# Reshaping an antibody interface against a bacterial DUF302 protein

The starting design was an antibody Fv, a pair of heavy and light variable domains, seated across a helix and the following loop of a bacterial DUF302 domain-containing protein. All structures and binding changes described here are computational predictions, not experimental observations.

Target sequence: MEAQGLKSLESRYSVHQTMDRLEELLRGKGIKIFARFDQAAEALAVGIAMPPMELLIFGDPKTGSPLMIKYPSLAIDLPLKALAWESEEKKVYLSFNSTDYFVGRHHVAGEPFKPVEGLLAQAVDEEPGPAQAKGR

Starting design: VH: QITLKESGPTLVKPTQTLTLTCTVSGFSLTGYYINWIRQPPGKALEWLGVIMGNDKAVYNAAFMSRLTITKDNSKNQVVLTMNNMDPVDTATYYCARGSEESSYFAFAYWGQGTLVTVSS VL: DIQMTQSPSSLSASVGDRVTITCKASQDISNRLAWYQQKPGKAPKLLIYDASNRFTGVPDRFSGSGYGTDFTFTISSLQPEDIATYFCQQYSIGPFTFGQGTKLEIK

Backbone model:
Amino acid sequence: MEAQGLKSLESRYSVHQTMDRLEELLRGKGIKIFARFDQAAEALAVGIAMPPMELLIFGDPKTGSPLMIKYPSLAIDLPLKALAWESEEKKVYLSFNSTDYFVGRHHVAGEPFKPVEGLLAQAVDEEPGPAQAKGR
Amino acid sequence: QITLKESGPTLVKPTQTLTLTCTVSGFSLTGYYINWIRQPPGKALEWLGVIMGNDKAVYNAAFMSRLTITKDNSKNQVVLTMNNMDPVDTATYYCARGSEESSYFAFAYWGQGTLVTVSS
Amino acid sequence: DIQMTQSPSSLSASVGDRVTITCKASQDISNRLAWYQQKPGKAPKLLIYDASNRFTGVPDRFSGSGYGTDFTFTISSLQPEDIATYFCQQYSIGPFTFGQGTKLEIK
Repeated sequence: MEAQGLKSLESRYSVHQTMDRLEELLRGKGIKIFARFDQAAEALAVGIAMPPMELLIFGDPKTGSPLMIKYPSLAIDLPLKALAWESEEKKVYLSFNSTDYFVGRHHVAGEPFKPVEGLLAQAVDEEPGPAQAKGR
Repeated sequence: QITLKESGPTLVKPTQTLTLTCTVSGFSLTGYYINWIRQPPGKALEWLGVIMGNDKAVYNAAFMSRLTITKDNSKNQVVLTMNNMDPVDTATYYCARGSEESSYFAFAYWGQGTLVTVSS
Repeated sequence: DIQMTQSPSSLSASVGDRVTITCKASQDISNRLAWYQQKPGKAPKLLIYDASNRFTGVPDRFSGSGYGTDFTFTISSLQPEDIATYFCQQYSIGPFTFGQGTKLEIK
């Protein structure tokens, strides 16, 4: 059962690589990386092995601060977060809060985080260029 | 070609510090966990620890007080340091990594191993 | 720590025989069990992961089964090149632990 308000994209890369790619894309757009957590490492430190799982916390105060003034409760859900994780089927996903989540919980108007979703989509895809050029 | 290779001293005196280097090629070190595992002669393998994302290391509690694992992504190296060596630490030391197929803790790729003898 | 108890400790069989090795975990490890082949002086080679999945490139005569605490590794038709020590490893609960191994010889 899919979590309400969460959007997930399948990644072609490992969890760690997905997060490295996302970090690079965000930094290239001037978006700040506040923190990156290796949840699997924290779990193993207390003896619990789990599949790879990393959380990235990021944002742009220039964009986020006016939104938090208009919608103070939104501040509990900012900075933005993305979760890269591996399923039991060895599939890697990048998950993040959807526009519907922000609208439903905080009554946020419009789609202020839509540009970020584009970067999240790039982080999970192959680099630009023809992958089918072999033999031609 | 994914490769891992252990290097360092093969003879260490009791109480000395062991430093082993795992040099990798054919993959980005930032994308994978590197484990250290040892095998005393004629005995079962023992997992020592792993260096994971954000350069966080997790150790087997039995070795934790004298073990440090670090990495240098620019040199493609992972370094094991083990203090206060004892003759019971005589073993072949391996670095190993998992794969996307198998699991990060089911080790698909191993170095050739290096025998470390601890004796006076 | 989880103890991995492997049996038998050694085994002699003929080419073409079916060989079975068992591994028992002291606690429930779900399917988080791998099987390795190790030849003298060489690093281990991964054969089976997640209890029953053959790693890419491993011949289909090798198989594994089990869940929880009781696991079985099988070579369906023993070949001369299968002389080695075989051992299991759990990766459910840290520290990860290995069986002592089963030395396989061919008559």

Residues are numbered sequentially along each chain, not by an antibody convention.

At the center of the interface, the target's Leu44 was surrounded by heavy Trp47, Val58 and Phe105 and light Phe96. The binder's CDR-L3 loop made backbone hydrogen bonds to target Gly47 and Ala49. Farther out, salt bridges joined heavy Lys56 to target Glu42, light Arg32 to target Glu88, and light Asp50 to target Lys90.

Each round was compared with the baseline, the best design up to that point.

## Round 1: Light Ile93 to His and Gly94 to Gln

In CDR-L3, Ile93 only grazed target Gly47, while Gly94 bonded to it backbone to backbone. The variant was predicted to be better able to bind the target, and it became the baseline.

His93 now rested against target Gly47 and Ile48. Gln94 kept the backbone bond, packed against target Leu44 and Gly47, and hydrogen-bonded to the Leu44 backbone. Fuller coverage of the helix end probably outweighed the contacts that heavy Asn54 and Lys56 lost, though neither replacement can be credited alone.

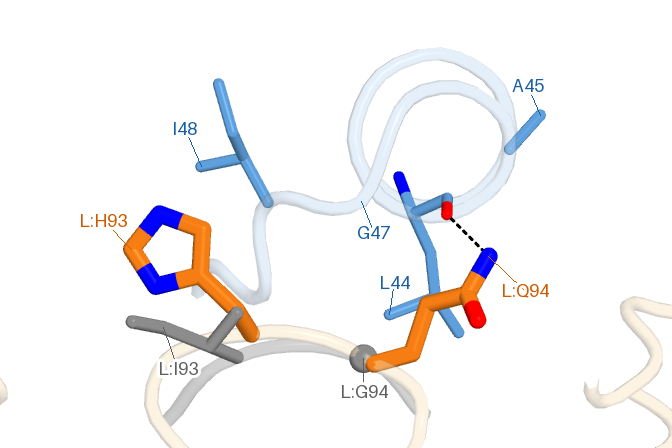
Light Ile93 to His and Gly94 to Gln, with old side chains in gray, new ones in orange, and target Leu44, Ala45, Gly47 and Ile48 in blue. Here and below, any dashes link polar atoms that lie close in one sampled model; the description keeps to bonds found in a majority of the models.

## Round 2: Heavy Phe105 to Tyr and light Gln94 to Asp

Phe105, in CDR-H3, lay against target Leu44 and Ala49, and Gln94 held target Leu44 and Gly47. In the model, the pair appeared to compromise binding severely and was dropped.

No reliable pose emerged. Tyrosine may have pushed a hydroxyl into a nonpolar patch, or the shorter, charged aspartate may have been a poor partner for backbone carbonyls.

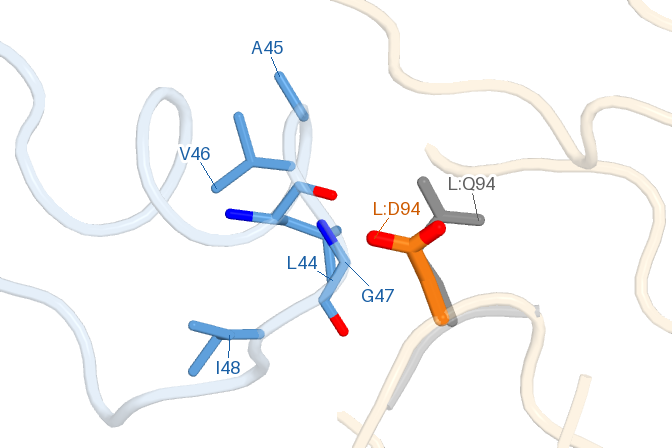
Light Gln94 to Asp, overlaid on the baseline pose beside target Leu44 through Ile48.

## Round 3: Heavy Val50 to Ala and Lys56 to Ile

Within CDR-H2, Val50 brushed target Leu44, and Lys56 formed the salt bridge to target Glu42. Predicted binding strength was far lower than for the baseline, which stayed in place.

The variant could not be positioned with confidence. Isoleucine cannot make a salt bridge, and alanine might leave a gap beside Leu44, so either could have been responsible.

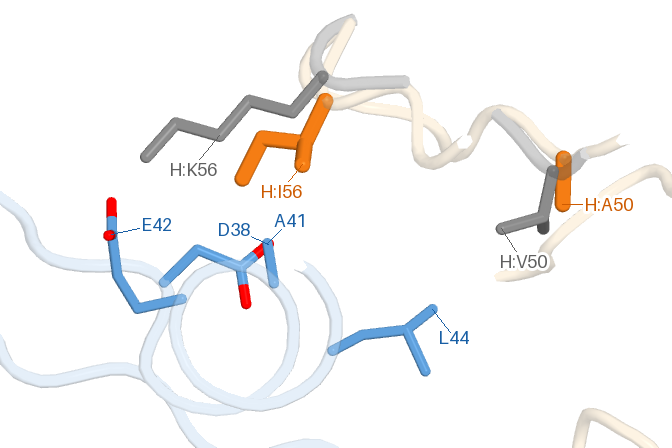
Heavy Val50 to Ala and Lys56 to Ile, overlaid on the baseline pose near target Asp38, Ala41, Glu42 and Leu44.

## Round 4: Heavy Gly53 to Glu and Phe105 to Tyr

Gly53, in CDR-H2, was just within reach of target His16 and Asp38, while Phe105 covered target Leu44 and Ala49. The modelled interaction suffered badly, and neither replacement was kept.

Again there was no dependable structure. Tyr105 had now featured in two steep losses, which made it a suspect, but Glu53 could also have been repelled by target Asp38.

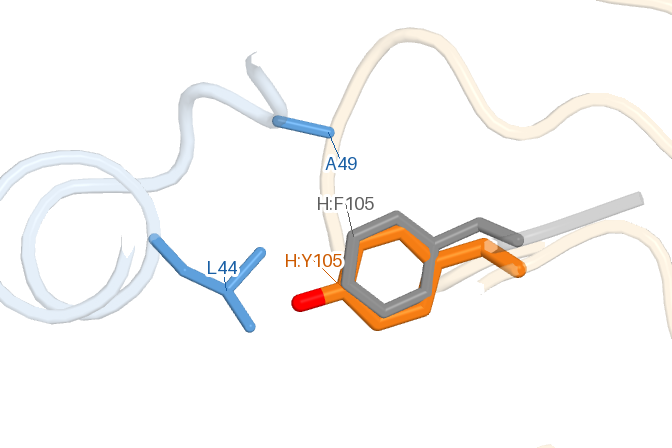
Heavy Phe105 to Tyr, with target Leu44 and Ala49.

## Round 5: Heavy Tyr104 to Arg and light Ser92 to Ile

Tyr104, in CDR-H3, leaned on target Pro52, and Ser92, in CDR-L3, shared a backbone hydrogen bond with target Ala49. Built into the baseline, these replacements roughly preserved predicted binding and were not adopted.

Both contacts survived, plausibly because arginine's long side chain can also lie against proline and the backbone bond did not need serine. Elsewhere, heavy Ser102 and light His93 gained hydrogen bonds, while heavy Met52 lost touch with target Leu44.

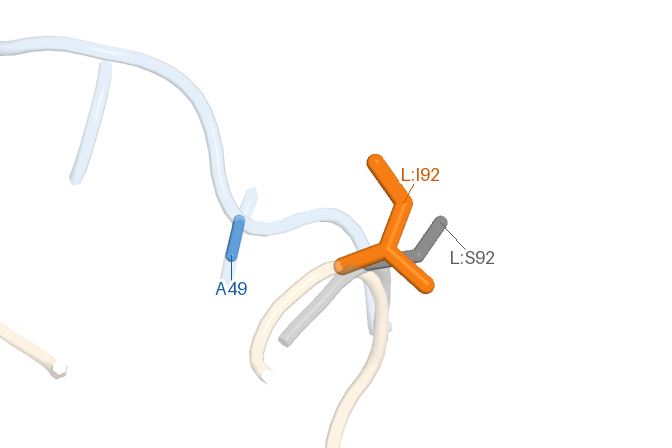
Light Ser92 to Ile, with target Ala49.

## Round 6: Light Ser92 to Gln

This time Ser92, the backbone partner of target Ala49, was changed alone. With glutamine introduced, binding was expected to weaken, so serine stayed.

The Ala49 bond persisted, but neighboring light His93 gave up its packing against target Ile48 and gained a hydrogen bond to the target's Gly47 backbone. That bond had also appeared in round 5, making the lost packing the likelier cost.

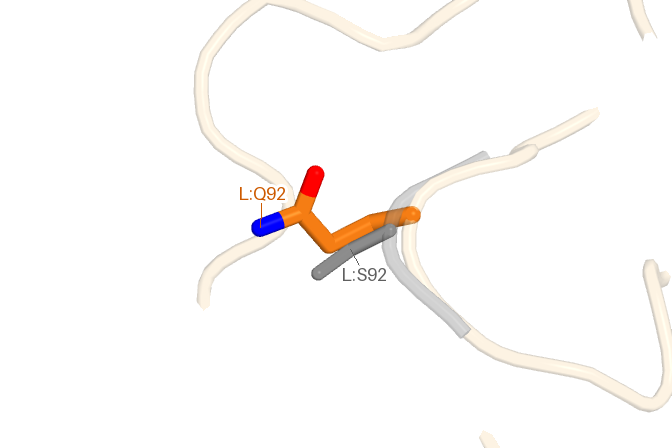
Light Ser92 to Gln, with no target residue close enough to be drawn.

## Round 7: Heavy Gly31 to Tyr and Asn54 to Tyr

Neither Gly31 in CDR-H1 nor Asn54 in CDR-H2 touched the target consistently in the baseline. The replacements were predicted to leave the antibody less able to bind and were set aside.

Yet Tyr31 packed against target His16 and Gln17, and Tyr54 against target Arg36 and Asp38, with a hydrogen bond to Arg36. These added contacts did not explain the decline.

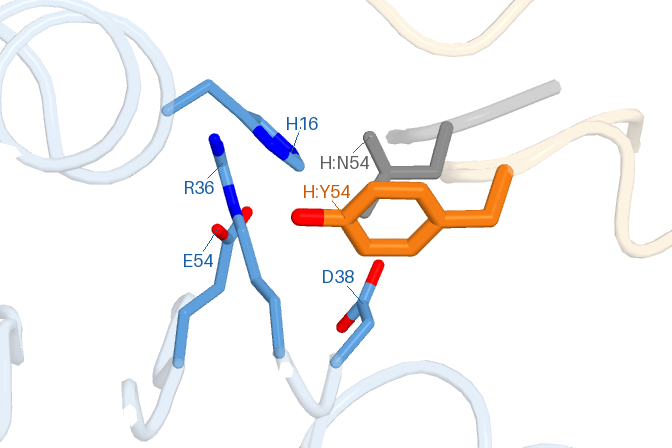
Heavy Asn54 to Tyr, with target His16, Arg36, Asp38 and Glu54.

## Round 8: Light Phe96 to Gln

Phe96, in CDR-L3, pressed against target Leu44 and Ala49. According to the prediction, glutamine greatly impaired binding, and the baseline kept phenylalanine.

The model offered no trustworthy pose, but here the loss traced to a single replacement. A flexible, polar amide probably could not substitute for an aromatic ring in the hydrophobic cluster around Leu44.

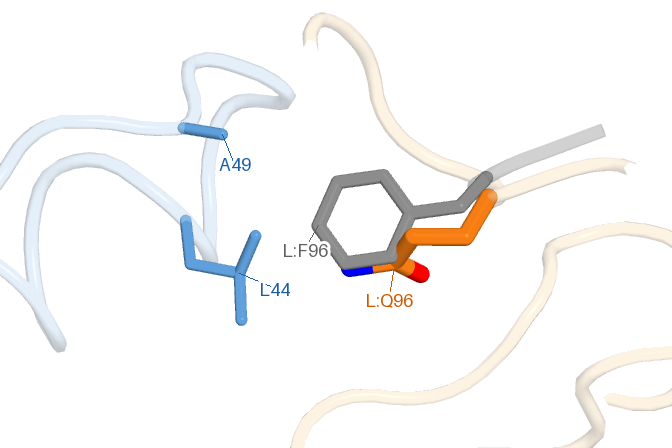
Light Phe96 to Gln, with target Leu44 and Ala49.

## Round 9: Heavy Met52 to Leu and light Gln94 to Gly

Met52, in CDR-H2, spanned target Ala41 and Leu44, while Gln94, here returned to its original glycine, engaged target Leu44 and Gly47. Computed binding strength was lower than for the baseline, so the pair was discarded.

Leu52 reached only Ala41, and Gly94 retained only the backbone bond to Gly47. Light His93 also came away from target Ile48. Thinner coverage of the helix and loop was the likely cause, though the two replacements' effects could not be separated.

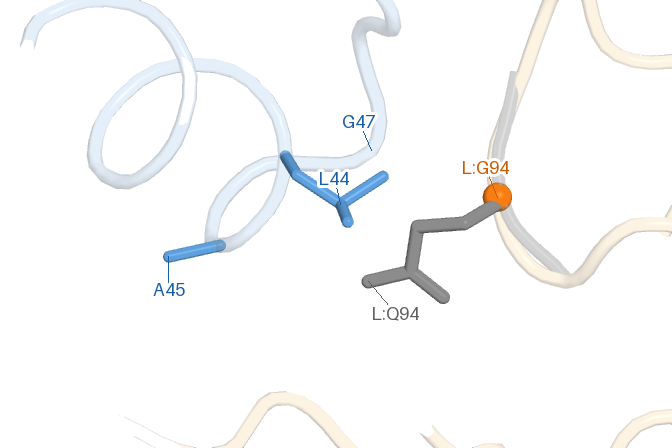
Light Gln94 to Gly, with target Leu44, Ala45 and Gly47.

## Round 10: Heavy Gly53 to Tyr and Glu101 to His

Gly53 skimmed target His16 and Asp38, and Glu101, in CDR-H3, scarcely reached target Lys90. The predicted interaction benefited, and both replacements entered the baseline.

Tyr53 settled against His16 and Asp38, whereas His101 made no lasting contact. Heavy Ser102 gained a backbone hydrogen bond to target Lys90, and heavy Met52 left target Leu44. The ring plausibly filled unused space, but an indirect contribution from His101 could not be excluded.

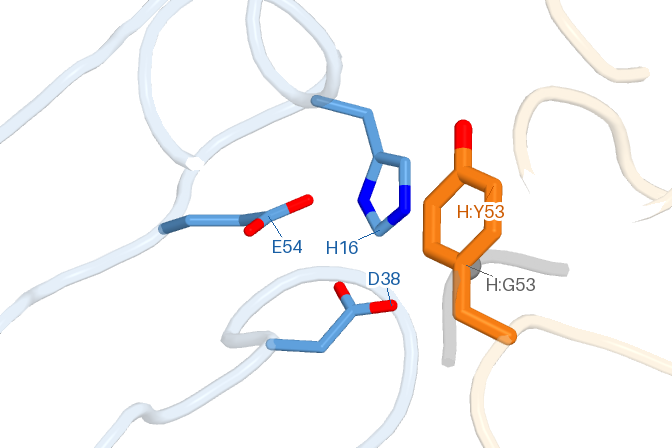
Heavy Gly53 to Tyr, with target His16, Asp38 and Glu54.

## Round 11: Heavy Val50 to Trp and Tyr104 to Phe

Val50 sat at the fringe of target Leu44, and Tyr104 lay on target Pro52. Engineered into the baseline, the pair sharply loosened modelled binding and went no further.

No convincing pose was found. Since position 104 had already accommodated arginine, crowding by the bulky tryptophan seemed a likelier cause than the missing hydroxyl.

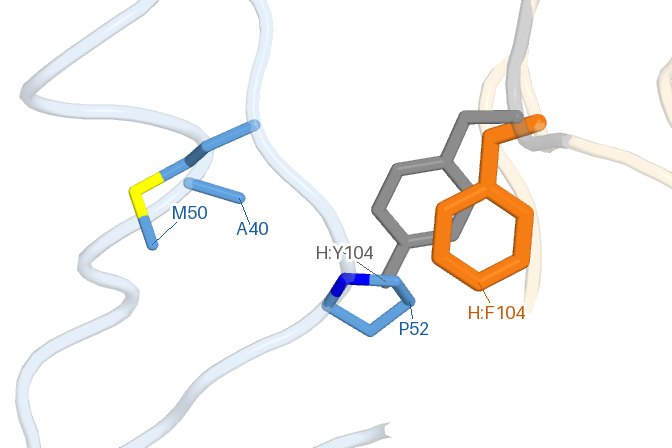
Heavy Tyr104 to Phe, overlaid on the baseline pose near target Ala40, Met50 and Pro52.

## Round 12: Heavy Ser102 to Asp

Ser102, in CDR-H3, used its backbone to hydrogen-bond with target Lys90. With aspartate in its place, binding was expected to stay about the same, and the baseline was unchanged.

The bond remained, and heavy Tyr104 added contact with target Ala40. No salt bridge to Lys90 formed, which may be why the new charge made little difference.

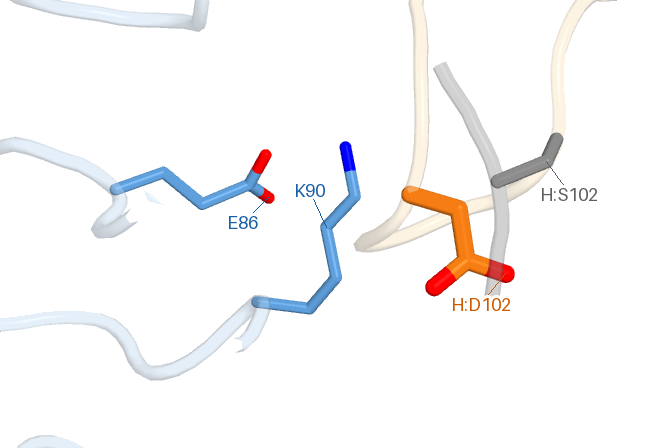
Heavy Ser102 to Asp, with target Glu86 and Lys90.

## Round 13: Heavy Tyr104 to Glu

Here the ring resting on target Pro52 was exchanged for an acidic side chain. The variant was predicted to be less able to bind, so tyrosine remained.

Glu104 hardly met Pro52, and heavy Tyr33 lost a hydrogen bond to target Asp38. Glutamate probably offered the proline less packing surface than tyrosine or arginine did.

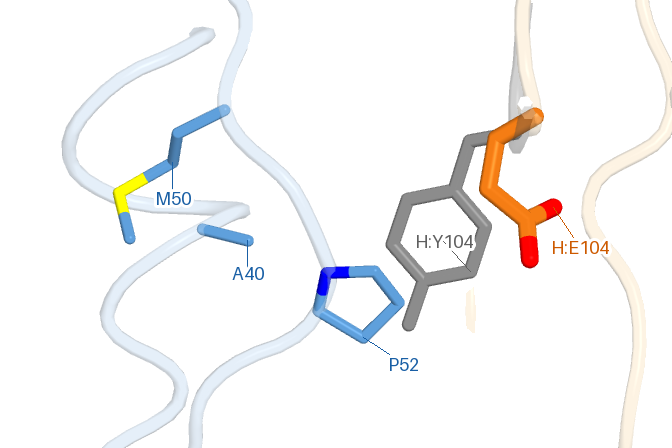
Heavy Tyr104 to Glu, with target Ala40, Met50 and Pro52.

## Round 14: Light His93 to Tyr

His93, in CDR-L3, lay against target Ile48. In the calculation, tyrosine appeared to boost binding, and this variant became the baseline.

Tyr93 touched the same residue, so no new contact accounted for the gain. Its larger ring may simply have suited the nonpolar isoleucine better.

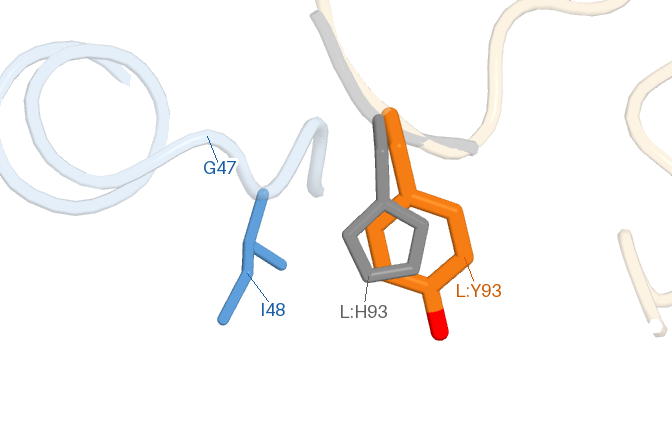
Light His93 to Tyr, with target Gly47 and Ile48.

## Round 15: Heavy Tyr104 to Arg and Ala108 to Gly

In CDR-H3, Tyr104 still covered target Pro52, while Ala108 had no consistent target partner. The computed interaction was essentially unaffected, and the baseline stood.

Arg104 maintained the Pro52 packing. Heavy His101 engaged target Glu86 and heavy Ser102 met target Pro51, but the hydrogen bonds from heavy Tyr33 and Ser102 disappeared. These gains and losses may have cancelled out.

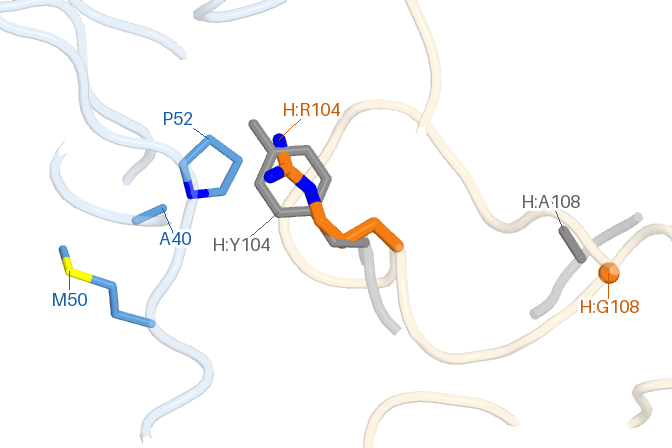
Heavy Tyr104 to Arg and Ala108 to Gly, with target Ala40, Met50 and Pro52.

## The resulting design

The best design came from round 14, carrying heavy Tyr53 and His101 and light Tyr93 and Gln94. It was predicted to bind far better than the start, with a confidently modelled interface.

Final design: VH: QITLKESGPTLVKPTQTLTLTCTVSGFSLTGYYINWIRQPPGKALEWLGVIMYNDKAVYNAAFMSRLTITKDNSKNQVVLTMNNMDPVDTATYYCARGSEHSSYFAFAYWGQGTLVTVSS VL: DIQMTQSPSSLSASVGDRVTITCKASQDISNRLAWYQQKPGKAPKLLIYDASNRFTGVPDRFSGSGYGTDFTFTISSLQPEDIATYFCQQYSYQPFTFGQGTKLEIK

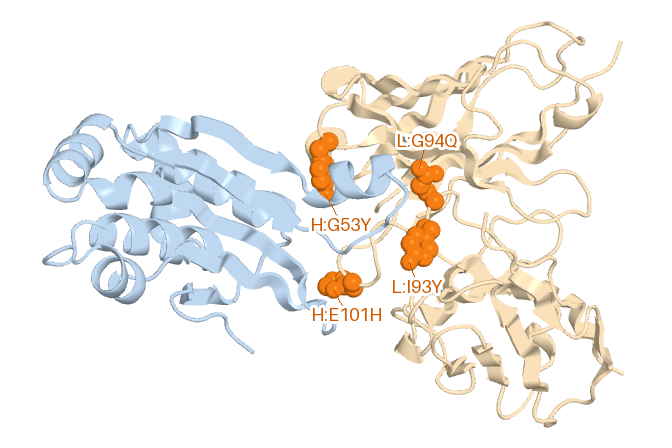
The whole final complex, with the target in pale blue, the binder in pale orange, and side chains that differ from the start as orange spheres.

## What this target wants from a binder

The predictions favored a hydrophobic cradle around target Leu44, built from light Phe96 and heavy Phe105 and Val58, with the clearest evidence for Phe96. Along the adjoining target loop, they favored backbone hydrogen bonds from light positions 92 and 94, a tyrosine at light 93 against target Ile48, and probably a glutamine at light 94 reaching back to the helix.

Heavy position 104 appeared to need a ring or long side chain against target Pro52. Tyrosine at heavy 53, tested only alongside heavy His101, seemed to suit target His16 and Asp38. The salt bridges from light Arg32 and Asp50 were retained but never tested.

The predictions argued against glutamine at light 92 or 96 and glutamate at heavy 104. Paired replacements also cast doubt on tyrosine at heavy 105, size changes at heavy 50, removing the charge at heavy 56, and acids at heavy 53 or light 94. Extra contacts at the rim did not by themselves ensure better predicted binding, and the favored designs all kept the cradle around Leu44 intact.